The target is a DUF721 domain-containing protein from Bacteria candidate phyla.

Target sequence: MTTSLADLLKNRAPAEPPEIAVIKEFVRTHYDAPCRVTVQTRLIVIQVSSAALAGSLRMRLHELQQQIGSERRLAIRIS

Starting antibody Fv, with heavy (HC) and light (LC) chains each numbered sequentially: VH: QVQLQQSGPGLVKPSGTLSLTCAVSGASILSGYGWSWVRQSPGRGLEWIGGIYLGGTTKYSPSLKSRVTMSVDQPKNQFSLHLTSVTAADTAVYYCARLTLQISYWGQGTLVTVSS VL: DIQLTQSPSSLSVSVGDRVTITCRASQAIGLFLAWYQQKPGKAPKLLLYAASYLQSGVPSRFSGSGSGTDFTLTISSLQPEDFATYYCQHSSLPTFFGGGTKVEIK

Structure prediction before any mutation:
Amino acid sequence: MTTSLADLLKNRAPAEPPEIAVIKEFVRTHYDAPCRVTVQTRLIVIQVSSAALAGSLRMRLHELQQQIGSERRLAIRIS
Amino acid sequence: QVQLQQSGPGLVKPSGTLSLTCAVSGASILSGYGWSWVRQSPGRGLEWIGGIYLGGTTKYSPSLKSRVTMSVDQPKNQFSLHLTSVTAADTAVYYCARLTLQISYWGQGTLVTVSS
Amino acid sequence: DIQLTQSPSSLSVSVGDRVTITCRASQAIGLFLAWYQQKPGKAPKLLLYAASYLQSGVPSRFSGSGSGTDFTLTISSLQPEDFATYYCQHSSLPTFFGGGTKVEIK
């Protein structure tokens, strides 16, 4: 993870990768819920705490995949 | 480096069909997504027409979907726009583009005039 | 359909001014908001994506903020090359653009 000069000068945490940020905000906007997002070599894994949320999110996963435009596939896990 | 090169006629008669082609170099259309057409007329700004996305799914602007189709010529690595039943309101500069969350590549633009 | 309303539609400003352009979405769009710059005769150029992420090669005087429905593009100190028309875009399917904001010399 690369920390910008501006972040260092302001003593702030590094900015989130854009894919993670947009996914977290998508889930918050549509479901008012948190999630944990991990970027792997071929996957972006979205971890949620509820099977109901996972089911609901799966119904929109194709939409989210296309909006992000990543070559990594989105996957949902229940933790 | 990805480059998009447009071709097609710049003059179309009313009620005819506007047809444009975008040749892509430096990337395969089939291995990506977000291959789009956008137009811009004087005073109206930018208007997305449609695009090709995951699984080869085409999506079109709701306002144009009854008159628009898009296609891919896989061997030539080209994608095309067809807009039917054109009127003077369809006069615009037409761009092909690749538009995703972080990617924004644009063709050179083609002025298409709808006139007798 | 999502409508994007940009304000103002035009600005007359001087070099060195701080410029603020707003974009309001008719529904919440999360962070799926991009900003484009366009000069006459040229294709639009992406400045920011995901509301606040600066595209490579774009000067740091450009910044973006917002989430949900209200978004702002700021130019901290306008330069001569910044006179252009600016568009917001909902980077979704279907995709929508704002009506544009023309930034011109006072």
């Amino acid at each position: 993870m690369t920390t910008s000069l501006a972040d260092l000068l302001k003593n702030r945490a590094p900015a989130e990768p854009p894919e993670i940020a947009v996914i977290k905000e998508f889930v918050r906007t549509h479901y008012d819920a948190p999630c944990r997002v991990t970027v792997q070599t071929r996957l972006i894994v979205i971890q949620v705490s509820s099977a109901a949320l996972a089911g609901s999110l799966r119904m929109r996963l194709h939409e989210l995949q296309q909006q992000i435009g990543s070559e990594r596939r989105l996957a949902i896990r229940i933790s | 480096q990805v480059q998009l090169q447009q071709s097609g006629p710049g003059l179309v008669k009313p009620s005819g069909t506007l047809s444009l082609t975008c040749a892509v170099s430096g990337a395969s259309i089939l291995s990506g997504y977000g291959w789009s057409w956008v137009r811009q007329s004087p005073g109206r700004g930018l208007e997305w027409i449609g695009g090709i996305y995951l699984g080869g799914t085409t999506k079109y602007s709701p306002s144009l979907k009854s008159r628009v189709t898009m296609s891919v010529d896989q061997p030539k690595n080209q994608f095309s726009l067809h807009l039917t039943s054109v009127t003077a309101a369809d006069t615009a500069v037409y761009y092909c583009a690749r538009l995703t969350l972080q990617i924004s590549y644009w063709g050179q633009g083609t002025l298409v005039t709808v006139s007798s | 359909d999502i409508q994007l309303t940009q304000s103002p539609s035009s600005l007359s400003v001087s070099v060195g001014d701080r410029v603020t352009i707003t974009c309001r979405a008719s529904q919440a769009i999360g962070l799926f908001l991009a900003w484009y710059q366009q000069k006459p005769g040229k294709a639009p150029k992406l400045l920011l994506y995901a509301a606040s992420y600066l595209q490579s090669g774009v000067p740091s005087r450009f910044s973006g903020s917002g989430s949900g429905t209200d978004f702002t593009l700021t130019i901290s100190s306008l330069q001569p090359e910044d006179f252009a028309t600016y568009y917001c875009q909902h980077s979704s399917l279907p995709t929508f653009f704002g009506g544009g904001t023309k930034v011109e010399i006072k």

Each effect described rests on scoring a predicted interface, so structures and outcomes alike are computed, not measured.

Q: What does the swap HC K59Y do?

A: It is predicted to stabilize the complex, and this candidate becomes the working design. Lys59, in CDR-H2, has no lasting target contact, whereas the tyrosine rests against target Gln66. The added ring surface probably explains the gain, even though HC Thr100 loses touch with target Gly69.

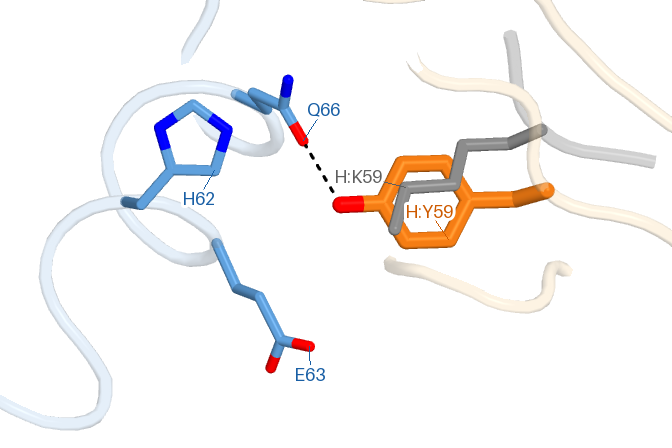
HC K59Y beside target His62, Glu63 and Gln66, with the old side chain gray, the new one orange and target residues blue. Dashes in these pictures mark polar contacts in a single prediction; the discussion ignores those that don't recur across predictions.

Q: How does HC Q102K+S104G compare?

A: Computed binding goes up, and both swaps are kept. In CDR-H3, Gln102 hydrogen-bonds to target Glu19; lysine makes a salt bridge there and also lies against target Pro18. Position 104 makes no steady contact either way. Charge pairing is the likely benefit, though neither swap is tested alone.

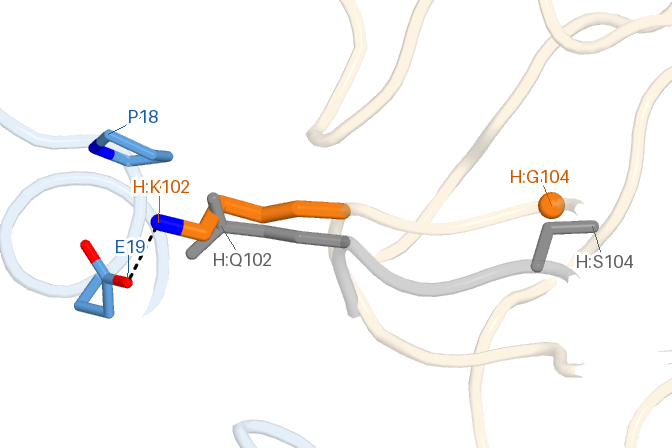
HC Q102K+S104G with target Pro18 and Glu19.

Q: What follows from HC Y53W+L54I+L101V?

A: The candidate is far inferior by the score and cannot be placed reliably. In the working design, HC Tyr53 grazes target Gln66, HC Leu54 meets Gln65 and Gln66 and bonds to the latter through its backbone, and HC Leu101 covers target Val22 and Ile68. A larger ring or altered branching may fit poorly, but the effects cannot be separated.

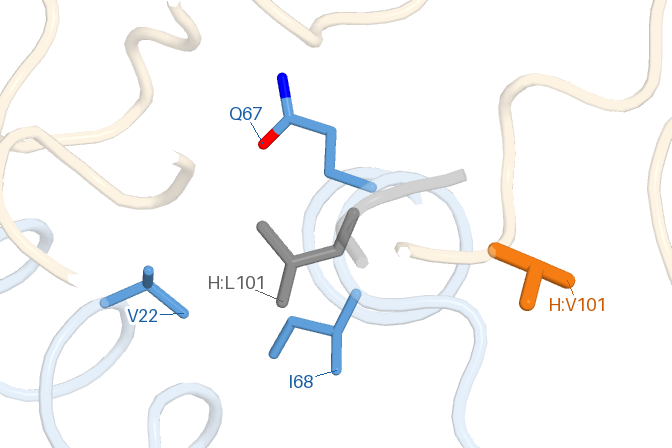
HC L101V, overlaid on the earlier pose, with target Val22, Gln67 and Ile68.

Q: And HC Y59F with LC S92D?

A: Computed binding falls sharply, leaving no dependable pose. HC Tyr59, which leans on target Gln66, loses its hydroxyl, while LC Ser92 gains a negative charge beside target Gln67. Either change could be responsible.

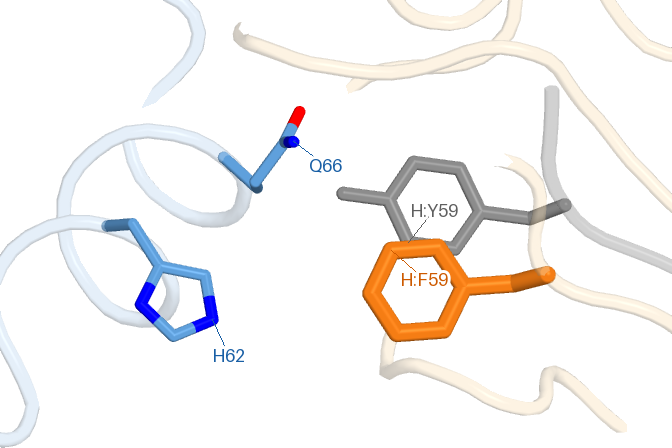
HC Y59F with target His62 and Gln66.

Q: Does HC T57R change anything?

A: The score is essentially level, so the swap is not kept. Thr57 only brushes target Gln66, while the longer arginine hydrogen-bonds to target His62. That bond may just offset the cost of ordering a flexible side chain.

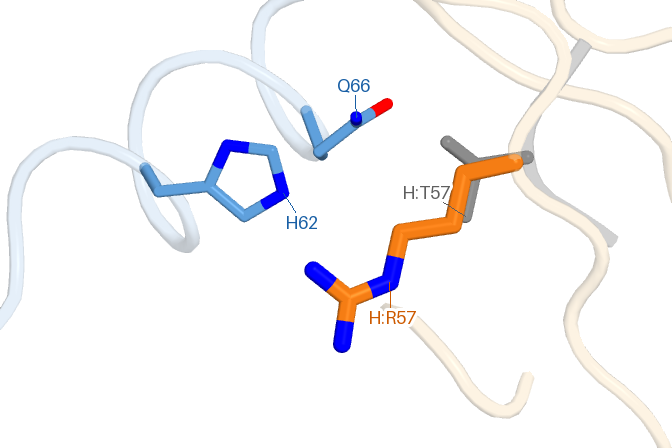
HC T57R with target His62 and Gln66.

Q: What is the effect of LC L31T?

A: It is predicted to destabilize the complex greatly, and the pose becomes uncertain. Leu31, in CDR-L1, lies across Ala21, Val22 and Glu25 on a target helix. Threonine, shorter and branched near the backbone, probably cannot cover that surface.

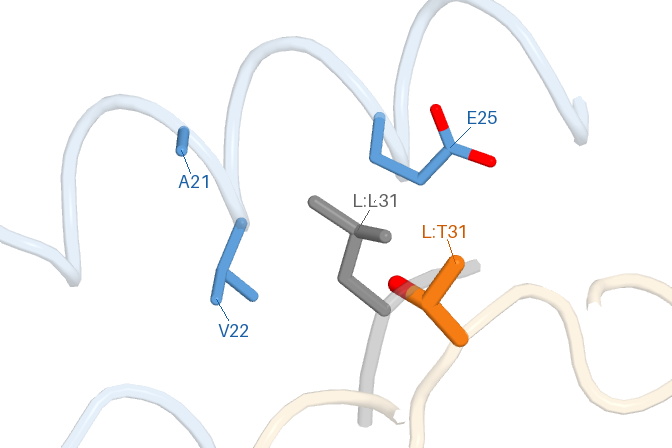
LC L31T with target Ala21, Val22 and Glu25.

Q: How does LC A28L fare?

A: Computed binding hardly moves, and Ala28 stays. Alanine skims target Thr29 and leucine contacts it more fully, but extra surface at this edge of the interface seems to add little.

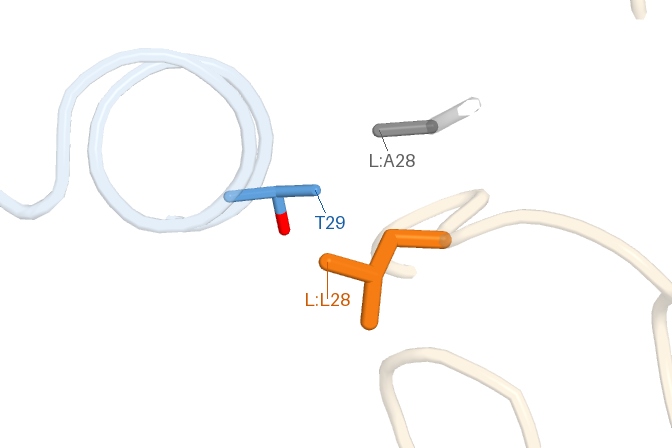
LC A28L with target Thr29.

Q: What about HC Y33P+Y59L with LC F32Y?

A: This candidate is much inferior by the score. HC Pro33 still touches target Gly69 but lacks tyrosine's hydrogen bond to its backbone, and HC Leu59 loses target Gln66. LC Phe32 nestles among target Val22, Phe26, Leu64, Gln67 and Ile68, whereas tyrosine retains only Val22 and Gln67, perhaps because its hydroxyl suits this oily patch poorly. LC Ser92 gains a hydrogen bond to Gln67, evidently too little to offset the combined losses.

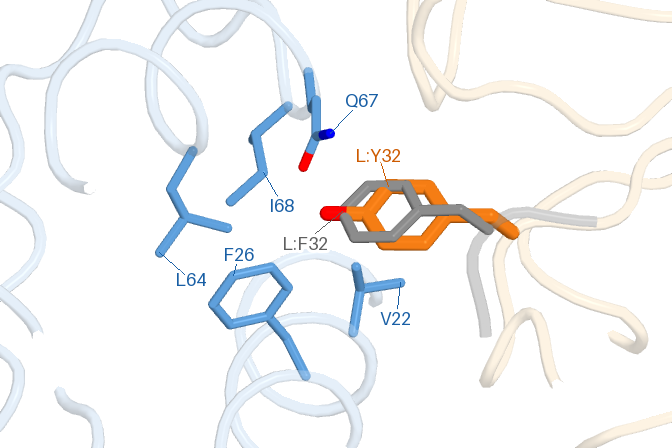
LC F32Y with target Val22, Phe26, Leu64, Gln67 and Ile68.

Q: What happens with HC L101Q?

A: Computed binding drops steeply, and no trustworthy pose emerges. Leucine sits against the hydrophobic target residues Val22 and Ile68. Glutamine is similar in size but polar, which suggests that this site needs a well-fitting nonpolar side chain.

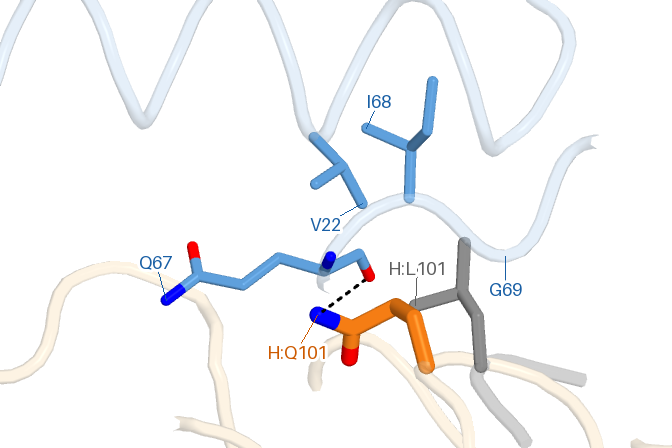
HC L101Q with target Val22, Gln67, Ile68 and Gly69.

Q: Where does LC A50M land?

A: It is far inferior by the score, with its placement unresolved. Ala50, in CDR-L2, lightly touches target Pro18 and Val22. That light contact may mark a tight space with no room for methionine.

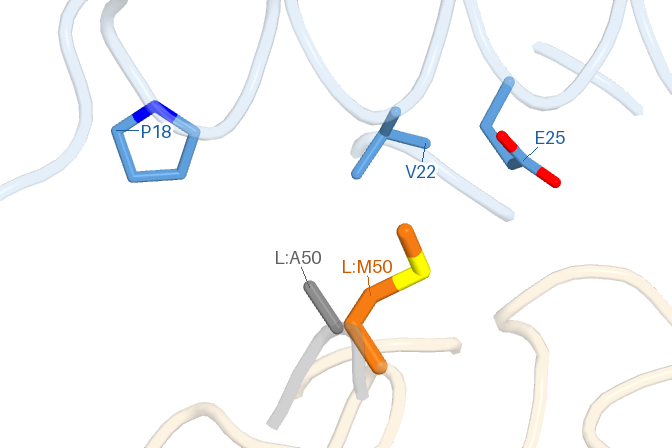
LC A50M with target Pro18, Val22 and Glu25.

Q: What does LC F32I do?

A: Computed binding goes down. Isoleucine keeps target Val22 and Gln67 but gives up Phe26, Leu64 and Ile68, and HC Tyr59 slips off target Gln66. Hydrophobicity alone seems insufficient here; phenylalanine's reach and shape probably matter too.

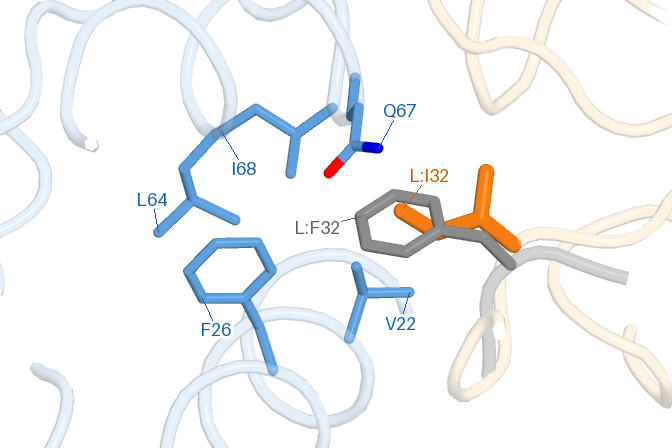
LC F32I with target Val22, Phe26, Leu64, Gln67 and Ile68.

Q: How about HC Y59T+K102F with LC Y53M?

A: Together they are predicted to destabilize the complex severely, and no reliable pose is found. They remove the HC ring beside target Gln66 and the charge paired with target Glu19. Also gone is LC Tyr53, which lines target Glu16, Pro17, Pro18 and Ala21 and hydrogen-bonds to the Glu16 backbone. Each loss could contribute.

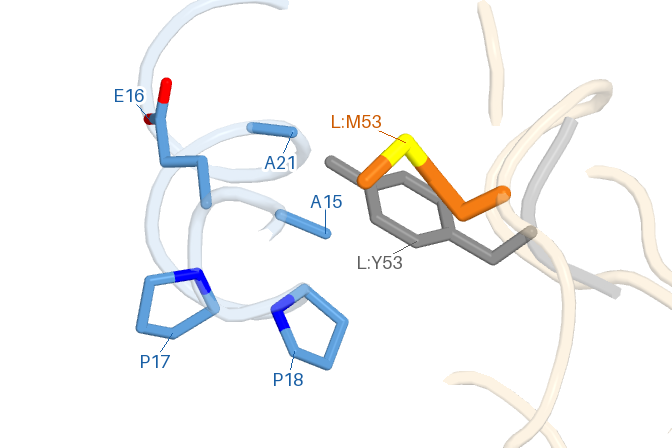
LC Y53M with target Ala15, Glu16, Pro17, Pro18 and Ala21.

Q: What comes of HC L30I+S31T+T100V?

A: The candidate is superior by the score and becomes the working design. Positions 30 and 31, in CDR-H1, have no steady target contact before or after. Val100 settles against target Gly69, which Thr100 had stopped touching. HC Tyr33 also gains a hydrogen bond to the backbone of target Ser70, and HC Leu101 reaches target Glu19. The loops may seat more snugly, but no single swap can take the credit.

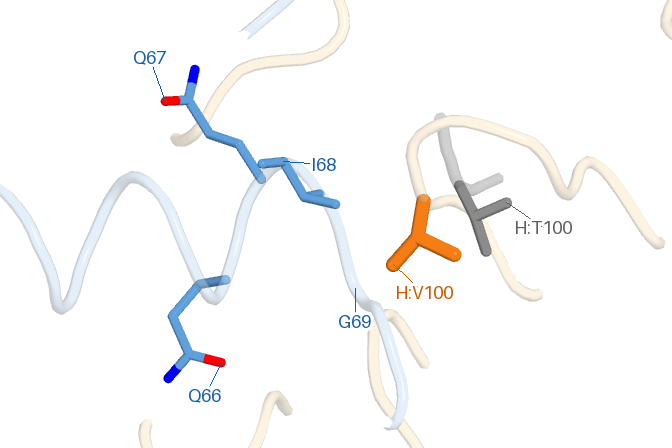
HC T100V with target Gln66, Gln67, Ile68 and Gly69.

Q: And LC A50E+S91A+S92Q?

A: Computed binding goes down heavily, and the pose is left in doubt. Ala50 grazes target Pro18 and Val22, while both CDR-L3 serines graze target Gln67. Glutamate may crowd position 50, as suspected for methionine, and bring like charge near target Glu19, though the serine swaps could also matter.

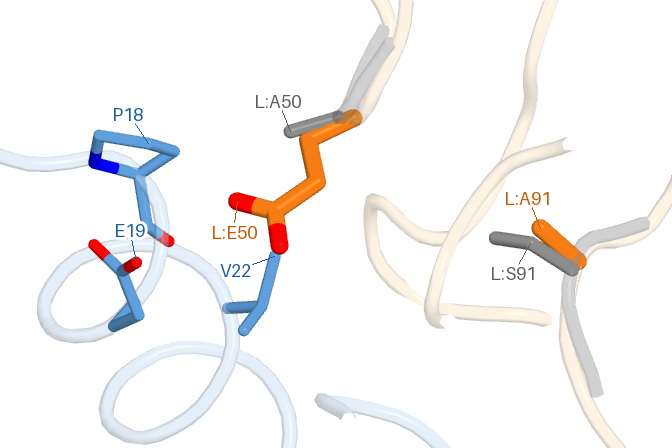
LC A50E+S91A, overlaid on the earlier pose, with target Pro18, Glu19 and Val22.

Q: What is the result of HC Y53F+T57L with LC L93E?

A: Strong destabilization of the complex is predicted, with no convincing pose. HC Tyr53 and LC Leu93 both press on target Gln66, and HC Thr57 skims it and His62. Removing a hydroxyl, adding bulk and introducing charge together may upset the fit around that glutamine.

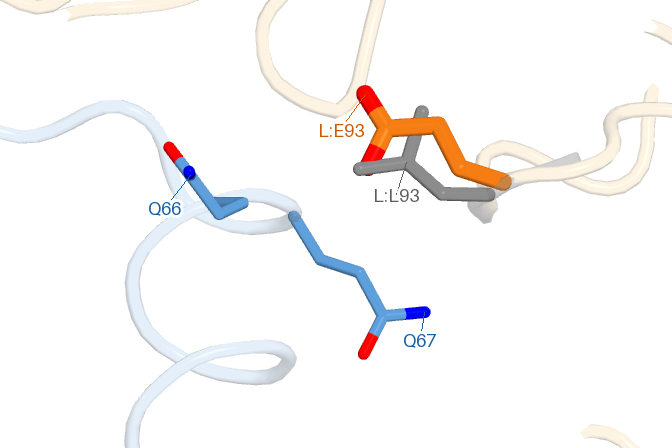
LC L93E, overlaid on the earlier pose, with target Gln66 and Gln67.

Q: How does HC L54A+L101I+I103G do?

A: By the score it is greatly inferior. Position 54 loses its backbone hydrogen bond to target Gln66, with alanine only brushing that residue and His62. Ile101 retains target Val22, Ile68 and a backbone bond with Gln67, but loses Glu19. Position 103 has no steady contact either way, though glycine may loosen the loop. HC Tyr33 loses hydrogen bonds to target Gln65 and Ser70, and HC Lys102 sits less closely against Glu19. These scattered losses seem to outweigh a hydrogen bond gained between LC Ser67 and target Glu25.

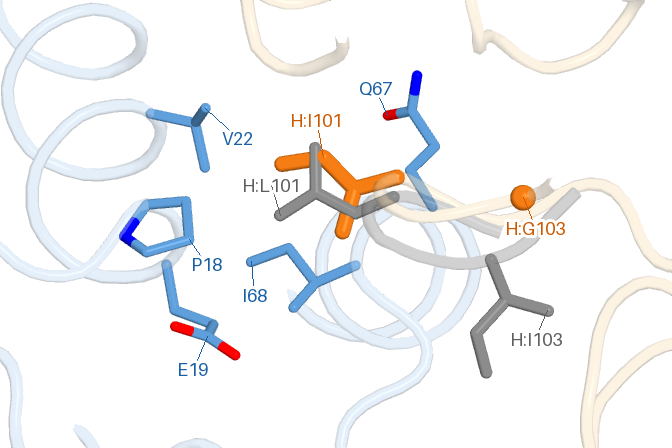
HC L101I+I103G with target Pro18, Glu19, Val22, Gln67 and Ile68.

Q: What does LC L31V give?

A: Computed binding plunges, and the candidate has no settled pose. Valine is nonpolar yet fares like threonine, which has a similar shape. Leucine's length therefore seems important for spanning target Ala21, Val22 and Glu25.

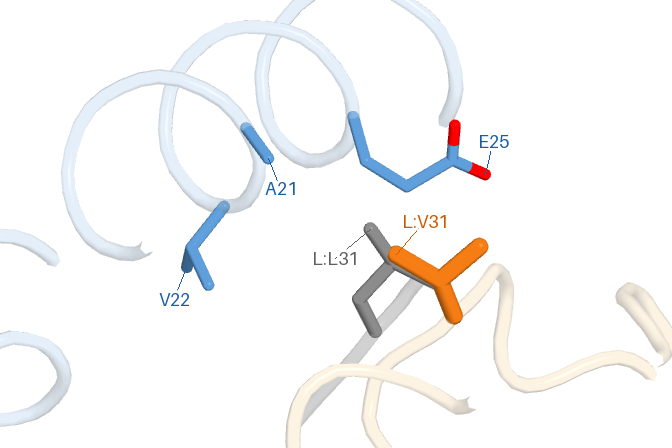
LC L31V with target Ala21, Val22 and Glu25.

Q: What happens with HC T57R+K102Q+G104S?

A: The complex is predicted to be much less stable. Gln102 only grazes target Glu19, giving up lysine's salt bridge and its contact with Pro18. Arg57, like threonine, merely skims target His62 and Gln66, and position 104 still has no steady contact. The pose shifts, parting HC Tyr33 from target Gln65 and HC Leu101 from Glu19. Since T57R alone was neutral earlier, reversing the other two swaps is the likelier cause.

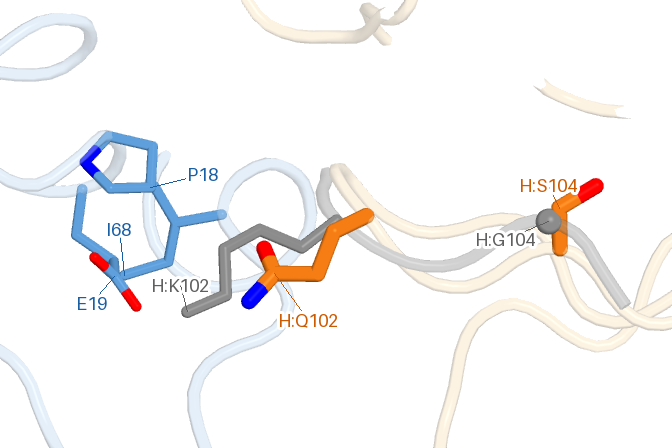
HC K102Q+G104S with target Pro18, Glu19 and Ile68.

The best design overall carries HC L30I+S31T+K59Y+T100V+Q102K+S104G and the original LC. It is far superior to the start by the score, and its interface is confidently predicted.

Final sequence: VH: QVQLQQSGPGLVKPSGTLSLTCAVSGASIITGYGWSWVRQSPGRGLEWIGGIYLGGTTYYSPSLKSRVTMSVDQPKNQFSLHLTSVTAADTAVYYCARLVLKIGYWGQGTLVTVSS VL: DIQLTQSPSSLSVSVGDRVTITCRASQAIGLFLAWYQQKPGKAPKLLLYAASYLQSGVPSRFSGSGSGTDFTLTISSLQPEDFATYYCQHSSLPTFFGGGTKVEIK

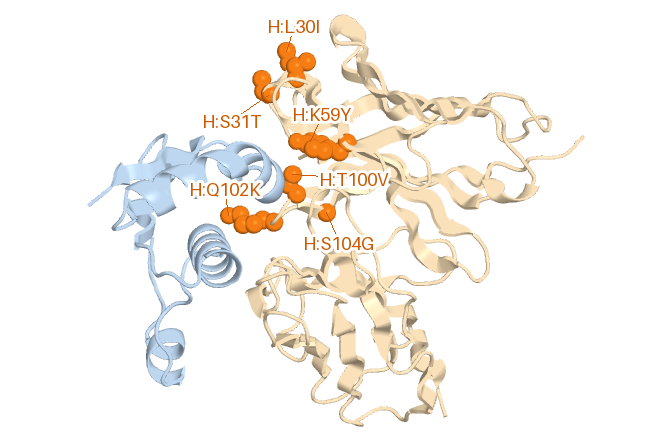
The whole final complex, with the target pale blue, the binder pale orange and side chains that differ from the start as orange spheres.

The predictions favor a closely fitted hydrophobic center: LC Leu31, LC Phe32 and HC Leu101 around target Val22, with the latter two also reaching Ile68. They favor a positive charge at HC 102 facing target Glu19, and LC Tyr49 and Tyr53 against target Pro18. Along target Gln65 to Ser70, the modelled interface uses the ring and hydrogen bonds of HC Tyr33, with HC Tyr53, Leu54, Val100 and LC Leu93 alongside. Tyrosine is favored at HC 59, although its Gln66 contact does not persist in the final model.

The predictions disfavor shortening LC Leu31, trading the ring of LC Phe32 for isoleucine, making HC 101 polar and enlarging LC Ala50. Extra contacts at HC 57 or LC 28 bring no clear computed benefit.